Target, the antitoxin Xre/MbcA/ParS-like toxin-binding domain-containing protein from Rhodanobacter: MRLQARKMKGGIKSKNSAVRKMVVKTVTRRILKPLRHVEALEAVRSGLLPQELNILIERGYARAELVRLVGPRSTIERKLSGSIRLDLQESDRLARLSRIIAKAEAVFGNAEKARHWMERPSSRLPRGESPLSLLDTDGGTQVVTERLLQIEHGIFA

Starting minibinder, 65 residues: SEKIEIIRSKGRSLEEVVDAGVPESAIIPQIRFFLYVNPSLTPEEYEAAREMIERVLEKLLDRAQ

Modelled complex:
């Protein structure tokens, strides 16, 4: 009973406030402990909230493309509207999308530059697709990852 | 500084999710996943993450009233 065992009432405010602060600090410290890879896998398997997409939408990514990369449009839009957890496949796709975007932001040092690169069609890609559009398959994701590594480290043939 | 703004944006999104009635059991894994994909926080970014988590937990406690 991490939070619910300590319902707050207005009777003894200063004592209840100190207990509340201790509970909040204790739980926060536990959450901040470094995760092992096995623990991160369990987080995805428990089902991610679709609201992760809202952060990316606010950063300027096209909503329709983000939704397409996660699952069927009507399904994802309904889950967004109702704050419903994604299923395993949808969560895995969202996790992949989030990791690649976070990597791009790290490589370019700027979220706007990362988004521009991710959304810009490139003649070096099949049919002029954008890096973002390629994240619908493992193969496309690997192409994007390799391009980001080349940019980061200057590792070229 | 930019990672700090990303952390703060995440916090605002989670506060809205709390207001919508989403259970704690769905919110905590979301926070842990966010930290997993954003490893190696600077001390300033770590402090921003701590503040964000504390604010979300305070809001969960307020809702439980």
């Amino acid at each position: 009973m991490r939070l619910q065992a300590r319902k707050m009432k207005g009777g003894i405010k200063s004592k209840n406030s100190a207990v509340r602060k201790m509970v909040v600090k204790t739980v926060t410290r536990r959450i901040l402990k470094p995760l092992r890879h096995v623990e991160a896998l369990e987080a995805v398997r428990s089902g991610l909230l679709p609201q992760e997409l809202n952060i990316l939408i606010e950063r300027g990514y096209a909503r329709a493309e983000l939704v397409r990369l996660v699952g069927p449009r009507s399904t994802i839009e309904r889950k967004l509207s109702g704050s419903i957890r994604l299923d395993l496949q949808e969560s895995d796709r969202l996790a992949r999308l989030s990791r690649i975007i976070a990597k791009a932001e790290a490589v370019f040092g700027n979220a706007e530059k990362a988004r521009h690169w991710m959304e810009r069609p490139s003649s070096r890609l099949p049919r002029g697709e954008s890096p973002l559009s390629l994240l619908d398959t493992d193969g496309g994701t690997q192409v994007v990852t390799e391009r980001l590594l080349q940019i980061e480290h200057g590792i070229f043939a | 500084s930019e990672k700090i703004e990303i952390i703060r944006s995440k916090g605002r999104s989670l506060e809205e999710v709390v207001d919508a009635g989403v259970p704690e059991s769905a919110i905590i894994p979301q926070i842990r996943f966010f930290l997993y994909v954003n490893p190696s926080l600077t001390p300033e970014e770590y402090e921003a993450a701590r503040e964000m988590i504390e604010r979300v937990l305070e809001k969960l406690l307020d809702r439980a009233q």

Every structure and every effect on binding described here is a computed prediction, not a measurement.

## Variant 1

Q: Is R32K with L61A predicted to enhance, reduce or preserve affinity relative to the baseline, initially the starting design?

A: Reduce it sharply. In the baseline, binder Arg32 (helix 2) touches target Leu35, and binder Leu61 (helix 3) meets target Leu3 and Arg20. The variant has no reliable bound structure. Alanine may be too short, but neither replacement is tested alone.

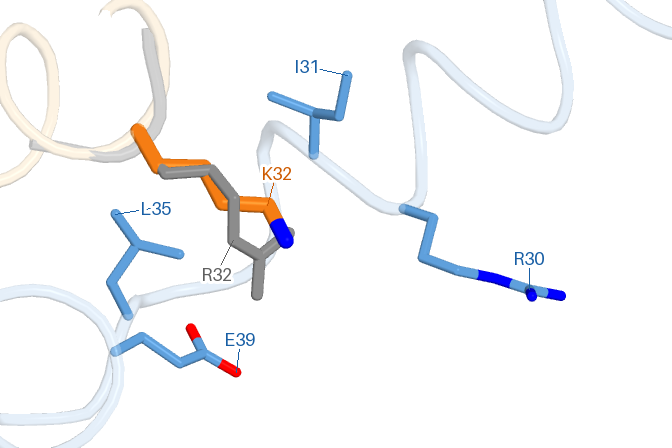
R32K near target Ile31 and Leu35, with the old side chain gray, the new one orange and target residues blue. Each close-up shows one of several predicted models, with close polar atoms joined by dashes; only those that persist from model to model count as bonds in the text.

## Variant 2

Q: What do K10R and Y36L do to modelled binding?

A: They impair it. Arginine in helix 1 keeps lysine's salt bridge to target Glu52. Leucine in helix 2 still meets target Leu35 and Ala40, but lacks tyrosine's hydrogen bond to target His37, a plausible cost. Binder Ser25 also loses its backbone bond to target Arg85.

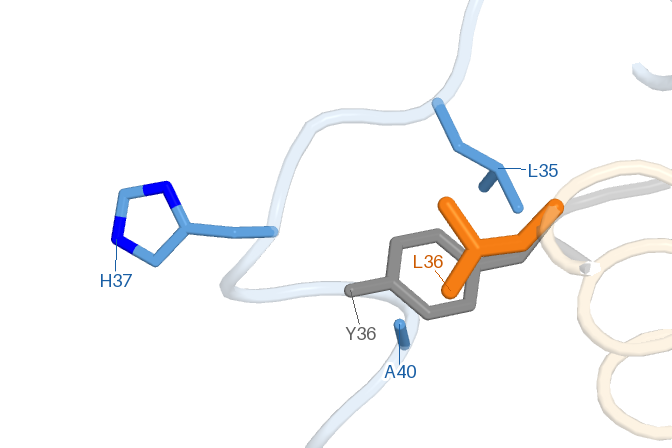
Y36L with target Leu35, His37 and Ala40.

## Variant 3

Q: Is the I53Q, L61K variant predicted to bind more tightly than the baseline?

A: No, far less tightly. Binder Ile53 normally rests against target Thr28, Ile31 and Leu32. No convincing complex forms, perhaps because both replacements put polar groups on helix 3's hydrophobic binding face.

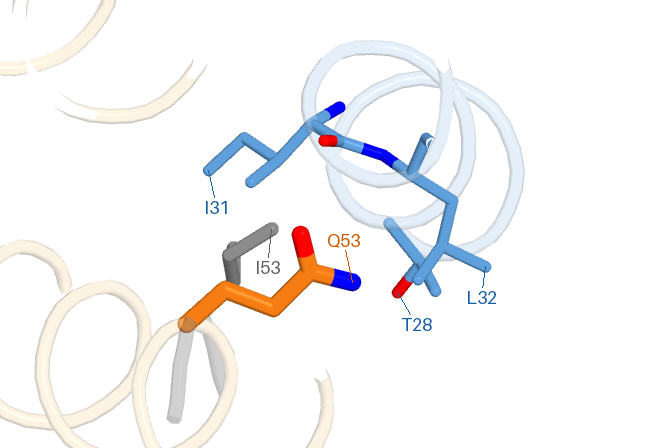
I53Q with target Thr28, Ile31 and Leu32.

## Variant 4

Q: Does the A26G, E58L variant gain or lose computed affinity?

A: It loses heavily, and its placement becomes uncertain. Binder Ala26 touches target Arg85 in the baseline, while binder Glu58 forms a salt bridge with target Arg20. Leucine cannot pair with that charge, and glycine may loosen helix 2.

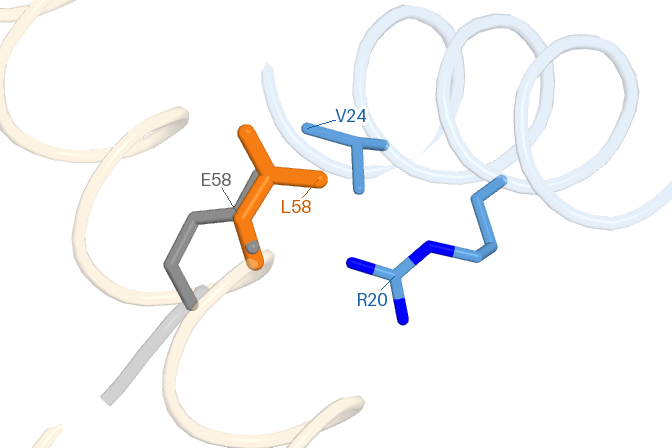
E58L with target Arg20 and Val24.

## Variant 5

Q: Should Y36L with V37F be expected to keep, gain or lose binding?

A: Likely to lose a great deal, with no dependable bound arrangement. Y36L appears in variant 2 without such a collapse, so suspicion falls on V37F or the combination. Phenylalanine may be too bulky where binder Val37 meets target Arg99.

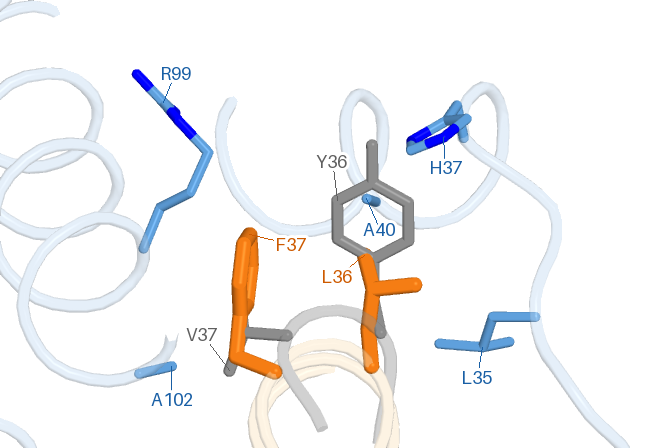
Y36L and V37F with target His37, Ala40 and Arg99.

## Variant 6

Q: How would you categorise the predicted effect of R32E with F33N?

A: Strongly affinity-reducing, with no trustworthy complex. Binder Phe33 normally fills a hydrophobic patch of target Val44, Leu48 and Ala95, which small, polar asparagine probably suits poorly. Reversing the charge of binder Arg32, near target Glu39, may contribute.

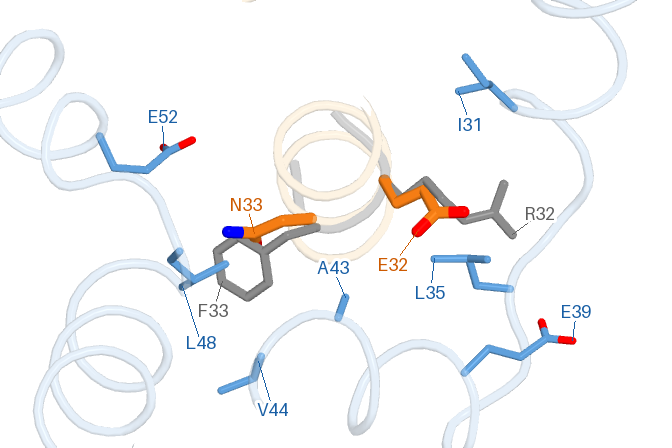
F33N and R32E, overlaid on the baseline's pose, with target Glu39, Val44 and Leu48.

## Variant 7

Q: How do K10I and A20K, both in helix 1, affect computed binding?

A: They enhance it. Isoleucine gives up the salt bridge to target Glu52 but stays against target Ile55, a natural hydrophobic partner. Lysine hydrogen-bonds to target Ser83, which alanine only grazes. Either could explain the gain, and both enter the baseline.

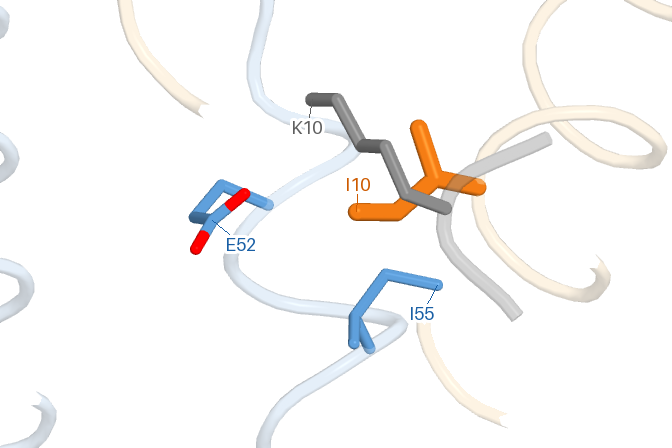
K10I with target Glu52 and Ile55.

## Variant 8

Q: Does the S13L, R50N variant bind more tightly in the prediction?

A: No, less tightly. Binder position 13 (helix 1) goes from brushing target Gln51 to contacting Ile55, and position 50 (helix 3) stays against target Leu32. Binder Arg32 gains a salt bridge to target Glu39, while binder Ser25 loses its bond to target Arg85. These mixed changes leave the decline unexplained.

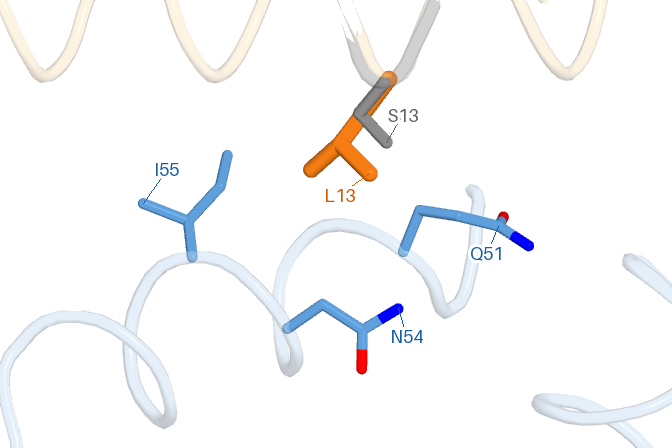
S13L with target Gln51, Asn54 and Ile55.

## Variant 9

Q: Is affinity predicted to rise or fall with E24N and E54D?

A: It falls. Asparagine in helix 2 gives up glutamate's contacts with target Arg2 and Leu3. Aspartate in helix 3 keeps target Val24 and trades packing against Thr28 for a hydrogen bond. Binder Leu60 and Leu61 also leave target Leu3, so the shorter side chains may weaken packing overall.

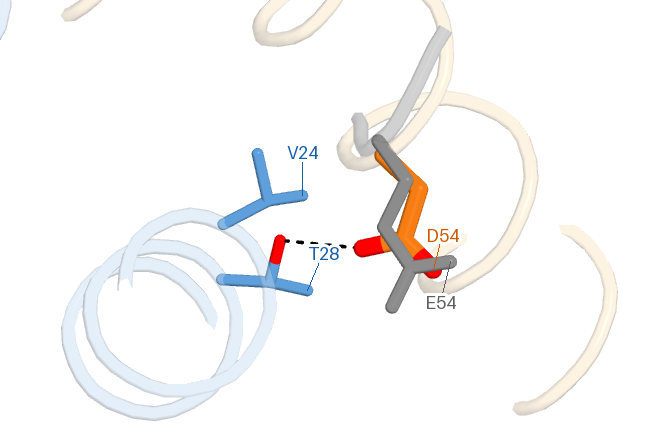
E54D with target Val24 and Thr28.

## Variant 10

Q: Is the L14R, E58R variant expected to keep, gain or lose binding?

A: Likely to lose binding. Binder Arg14 (helix 1) forms a salt bridge with target Glu52, whereas leucine merely skims target Leu49. However, binder Arg58 loses glutamate's bonds to target Arg20 and sets like charges together, which probably outweighs the new pairing.

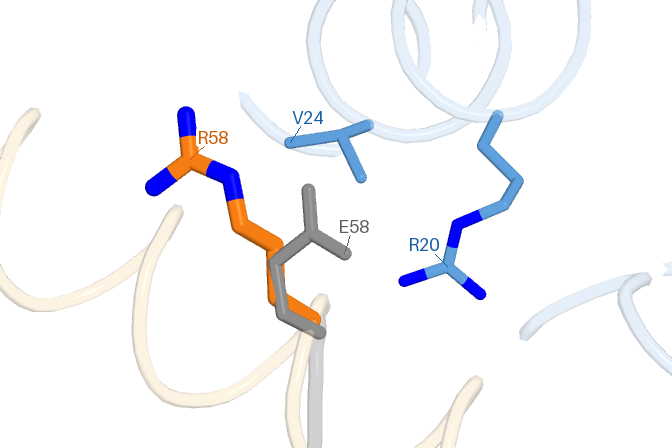
E58R with target Arg20 and Val24.

## Variant 11

Q: In the model, is E54R with D62E affinity-enhancing, affinity-reducing or affinity-neutral?

A: Affinity-reducing. On helix 3, binder Arg54 keeps target Val24 but loses Thr28. Binder Glu62, though still acidic, loses aspartate's salt bridge to target Arg20, suggesting that length matters too. New polar contacts from binder Arg32 apparently fail to compensate.

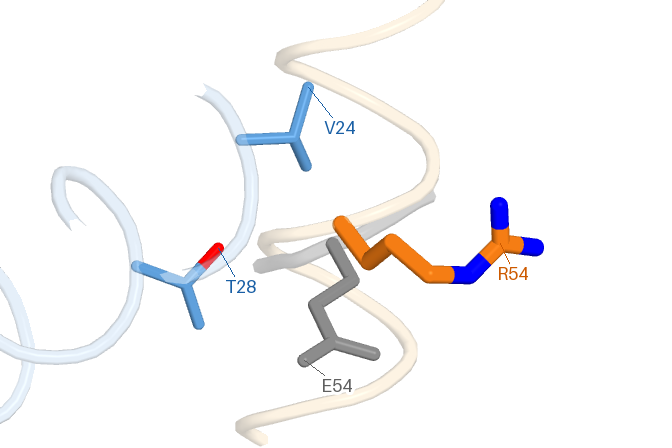
E54R with target Val24 and Thr28.

## Variant 12

Q: What do Q30S and F33Y, both in helix 2, do to predicted binding?

A: They enhance it. Serine preserves glutamine's hydrogen bond to the backbone of target Leu49. Tyrosine keeps the ring against target Val44, Leu48 and Ala95, adds Ala40, and hydrogen-bonds to Arg99. A hydroxyl at the patch's polar rim plausibly helps, though binder Lys20 and Arg32 also gain bonds to the target's backbone. Both replacements join the baseline.

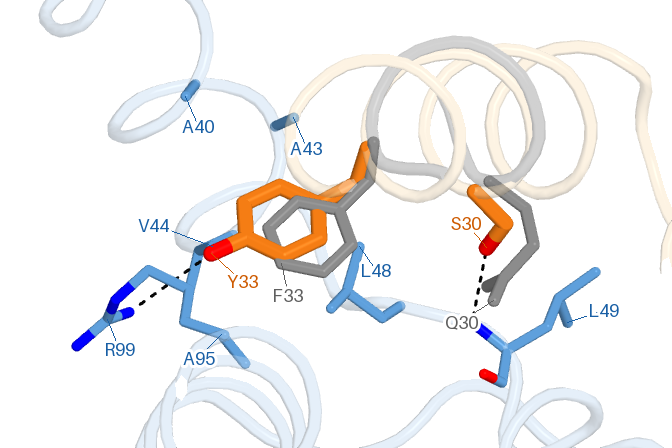
F33Y and Q30S with target Val44, Leu48, Leu49, Ala95 and Arg99.

## Variant 13

Q: Is the L35Y, L57Y variant modelled as binding more tightly than the baseline?

A: No, much less tightly. Binder Leu35 (helix 2) normally meets target Ile31 and Leu32, and binder Leu57 (helix 3) meets target Val24, Val27, Thr28 and Ile31. No reliable complex emerges, perhaps because tyrosines crowd this closely fitted surface.

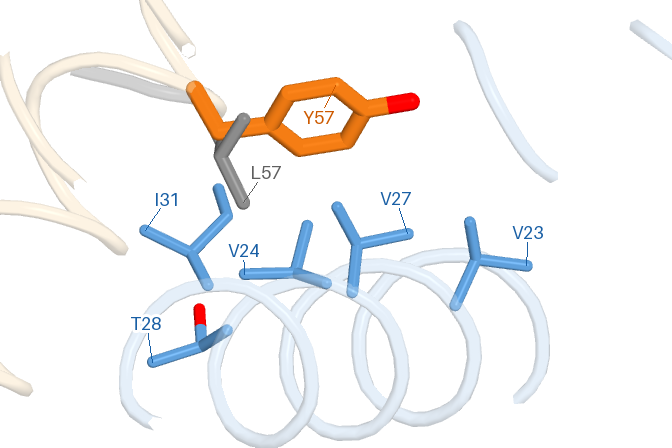
L57Y, overlaid on the baseline's pose, with target Val24, Val27, Thr28 and Ile31.

## Variant 14

Q: Does the S13K, A26S variant gain or lose predicted affinity?

A: Neither; affinity is roughly conserved. Binder Lys13 reaches target Ile55 and forms a salt bridge with target Glu58, while binder Ser26 keeps alanine's contact with target Leu49. Exposed salt bridges often add little, which may apply here. The baseline stands.

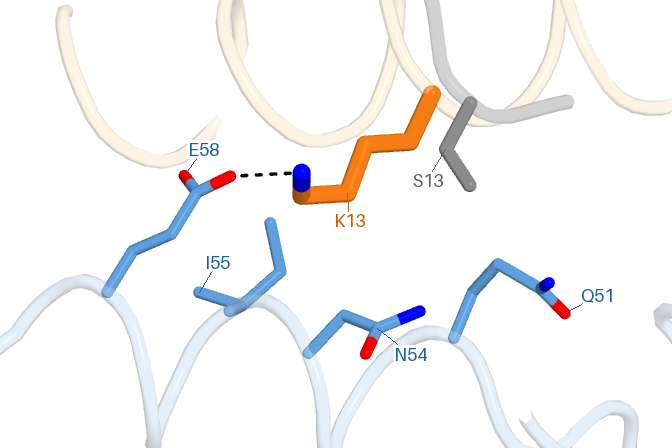
S13K with target Gln51, Ile55 and Glu58.

## Variant 15

Q: Is A26S with R32K expected to keep, gain or lose binding?

A: Likely to keep it, and the baseline is unchanged. Binder Ser26 adds a hydrogen bond to target Arg85. Binder Lys32 stays against target Ile31 and Leu35 but loses arginine's bonds to the target's backbone. This tolerance points toward L61A in variant 1, although the backgrounds differ.

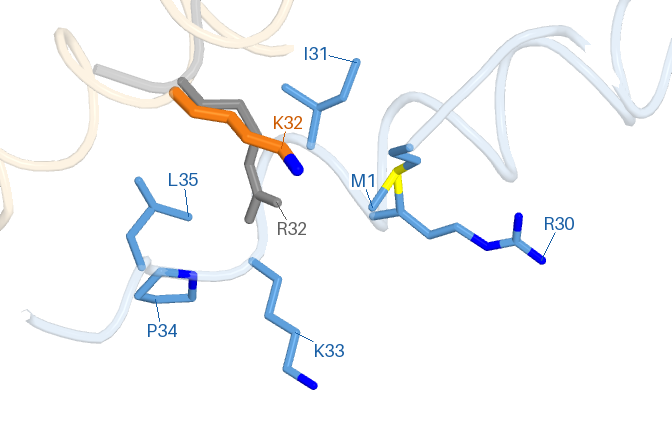
R32K with target Arg30, Ile31, Lys33 and Leu35.

## Variant 16

Q: Which category of computed effect fits I53Y with L57V?

A: Affinity-reducing. Binder Tyr53 keeps target Ile31 and Leu32 but loses Thr28, and the shorter binder Val57 loses target Thr28 and Ile31. Helix 3 probably sits less snugly. Binder Glu58 also loses its salt bridge to target Arg20, and binder Tyr33 its bond to target Arg99.

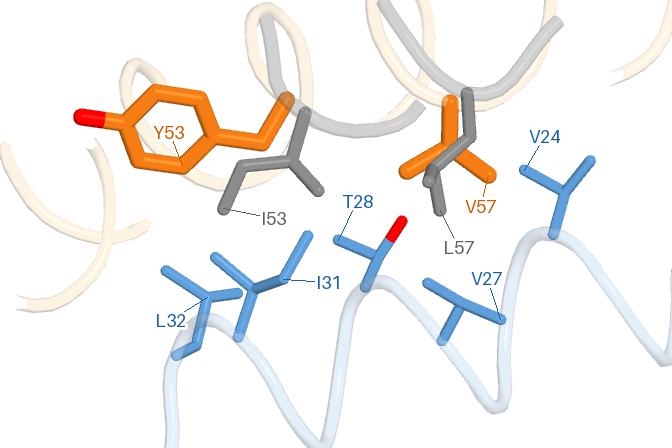
L57V and I53Y with target Val24, Thr28, Ile31 and Leu32.

## The best design

Variant 12, carrying K10I, A20K, Q30S and F33Y, is best overall and is predicted to bind far better than the start, with a confidently modelled interface.

Final sequence: SEKIEIIRSIGRSLEEVVDKGVPESAIIPSIRYFLYVNPSLTPEEYEAAREMIERVLEKLLDRAQ

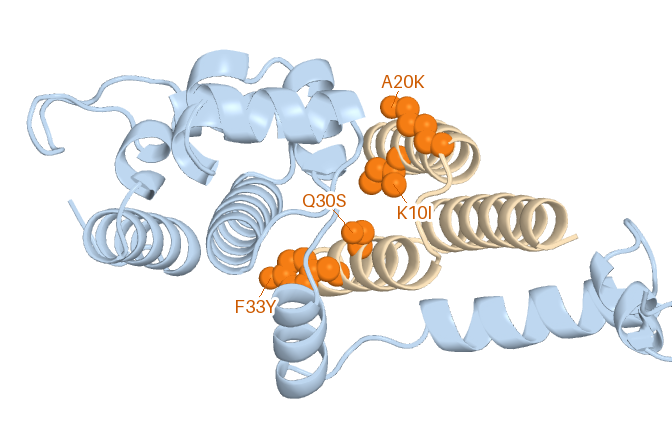
The final complex, with the target pale blue, the binder pale orange and side chains differing from the start as orange spheres.

## What the target wants

Because replacements come in pairs, preferences at single positions are inferences. The predictions favor a hydrophobic core of binder Leu35, Ile53 and Leu57 against the target helix running from Val24 to Leu32, extended by binder Leu61. They also favor an aromatic at binder position 33, with tyrosine both covering the target's Val44 and Leu48 patch and reaching Arg99. Beside it, binder Tyr36 bonds to target His37, and compact binder Val37 fits against target Arg99.

Around the edges, the predictions favor binder Glu58 and Asp62 facing target Arg20, and binder Glu54 against target Val24 and Thr28. Binder Ile10 suits target Ile55, binder Lys20 reaches target Ser83, and binder Ser30 suffices to bond to target Leu49's backbone.

The models argue against resizing the core's aliphatic side chains or making them polar, and against removing the acids near target Arg20. Extra salt bridges on the periphery do not by themselves guarantee better predicted binding.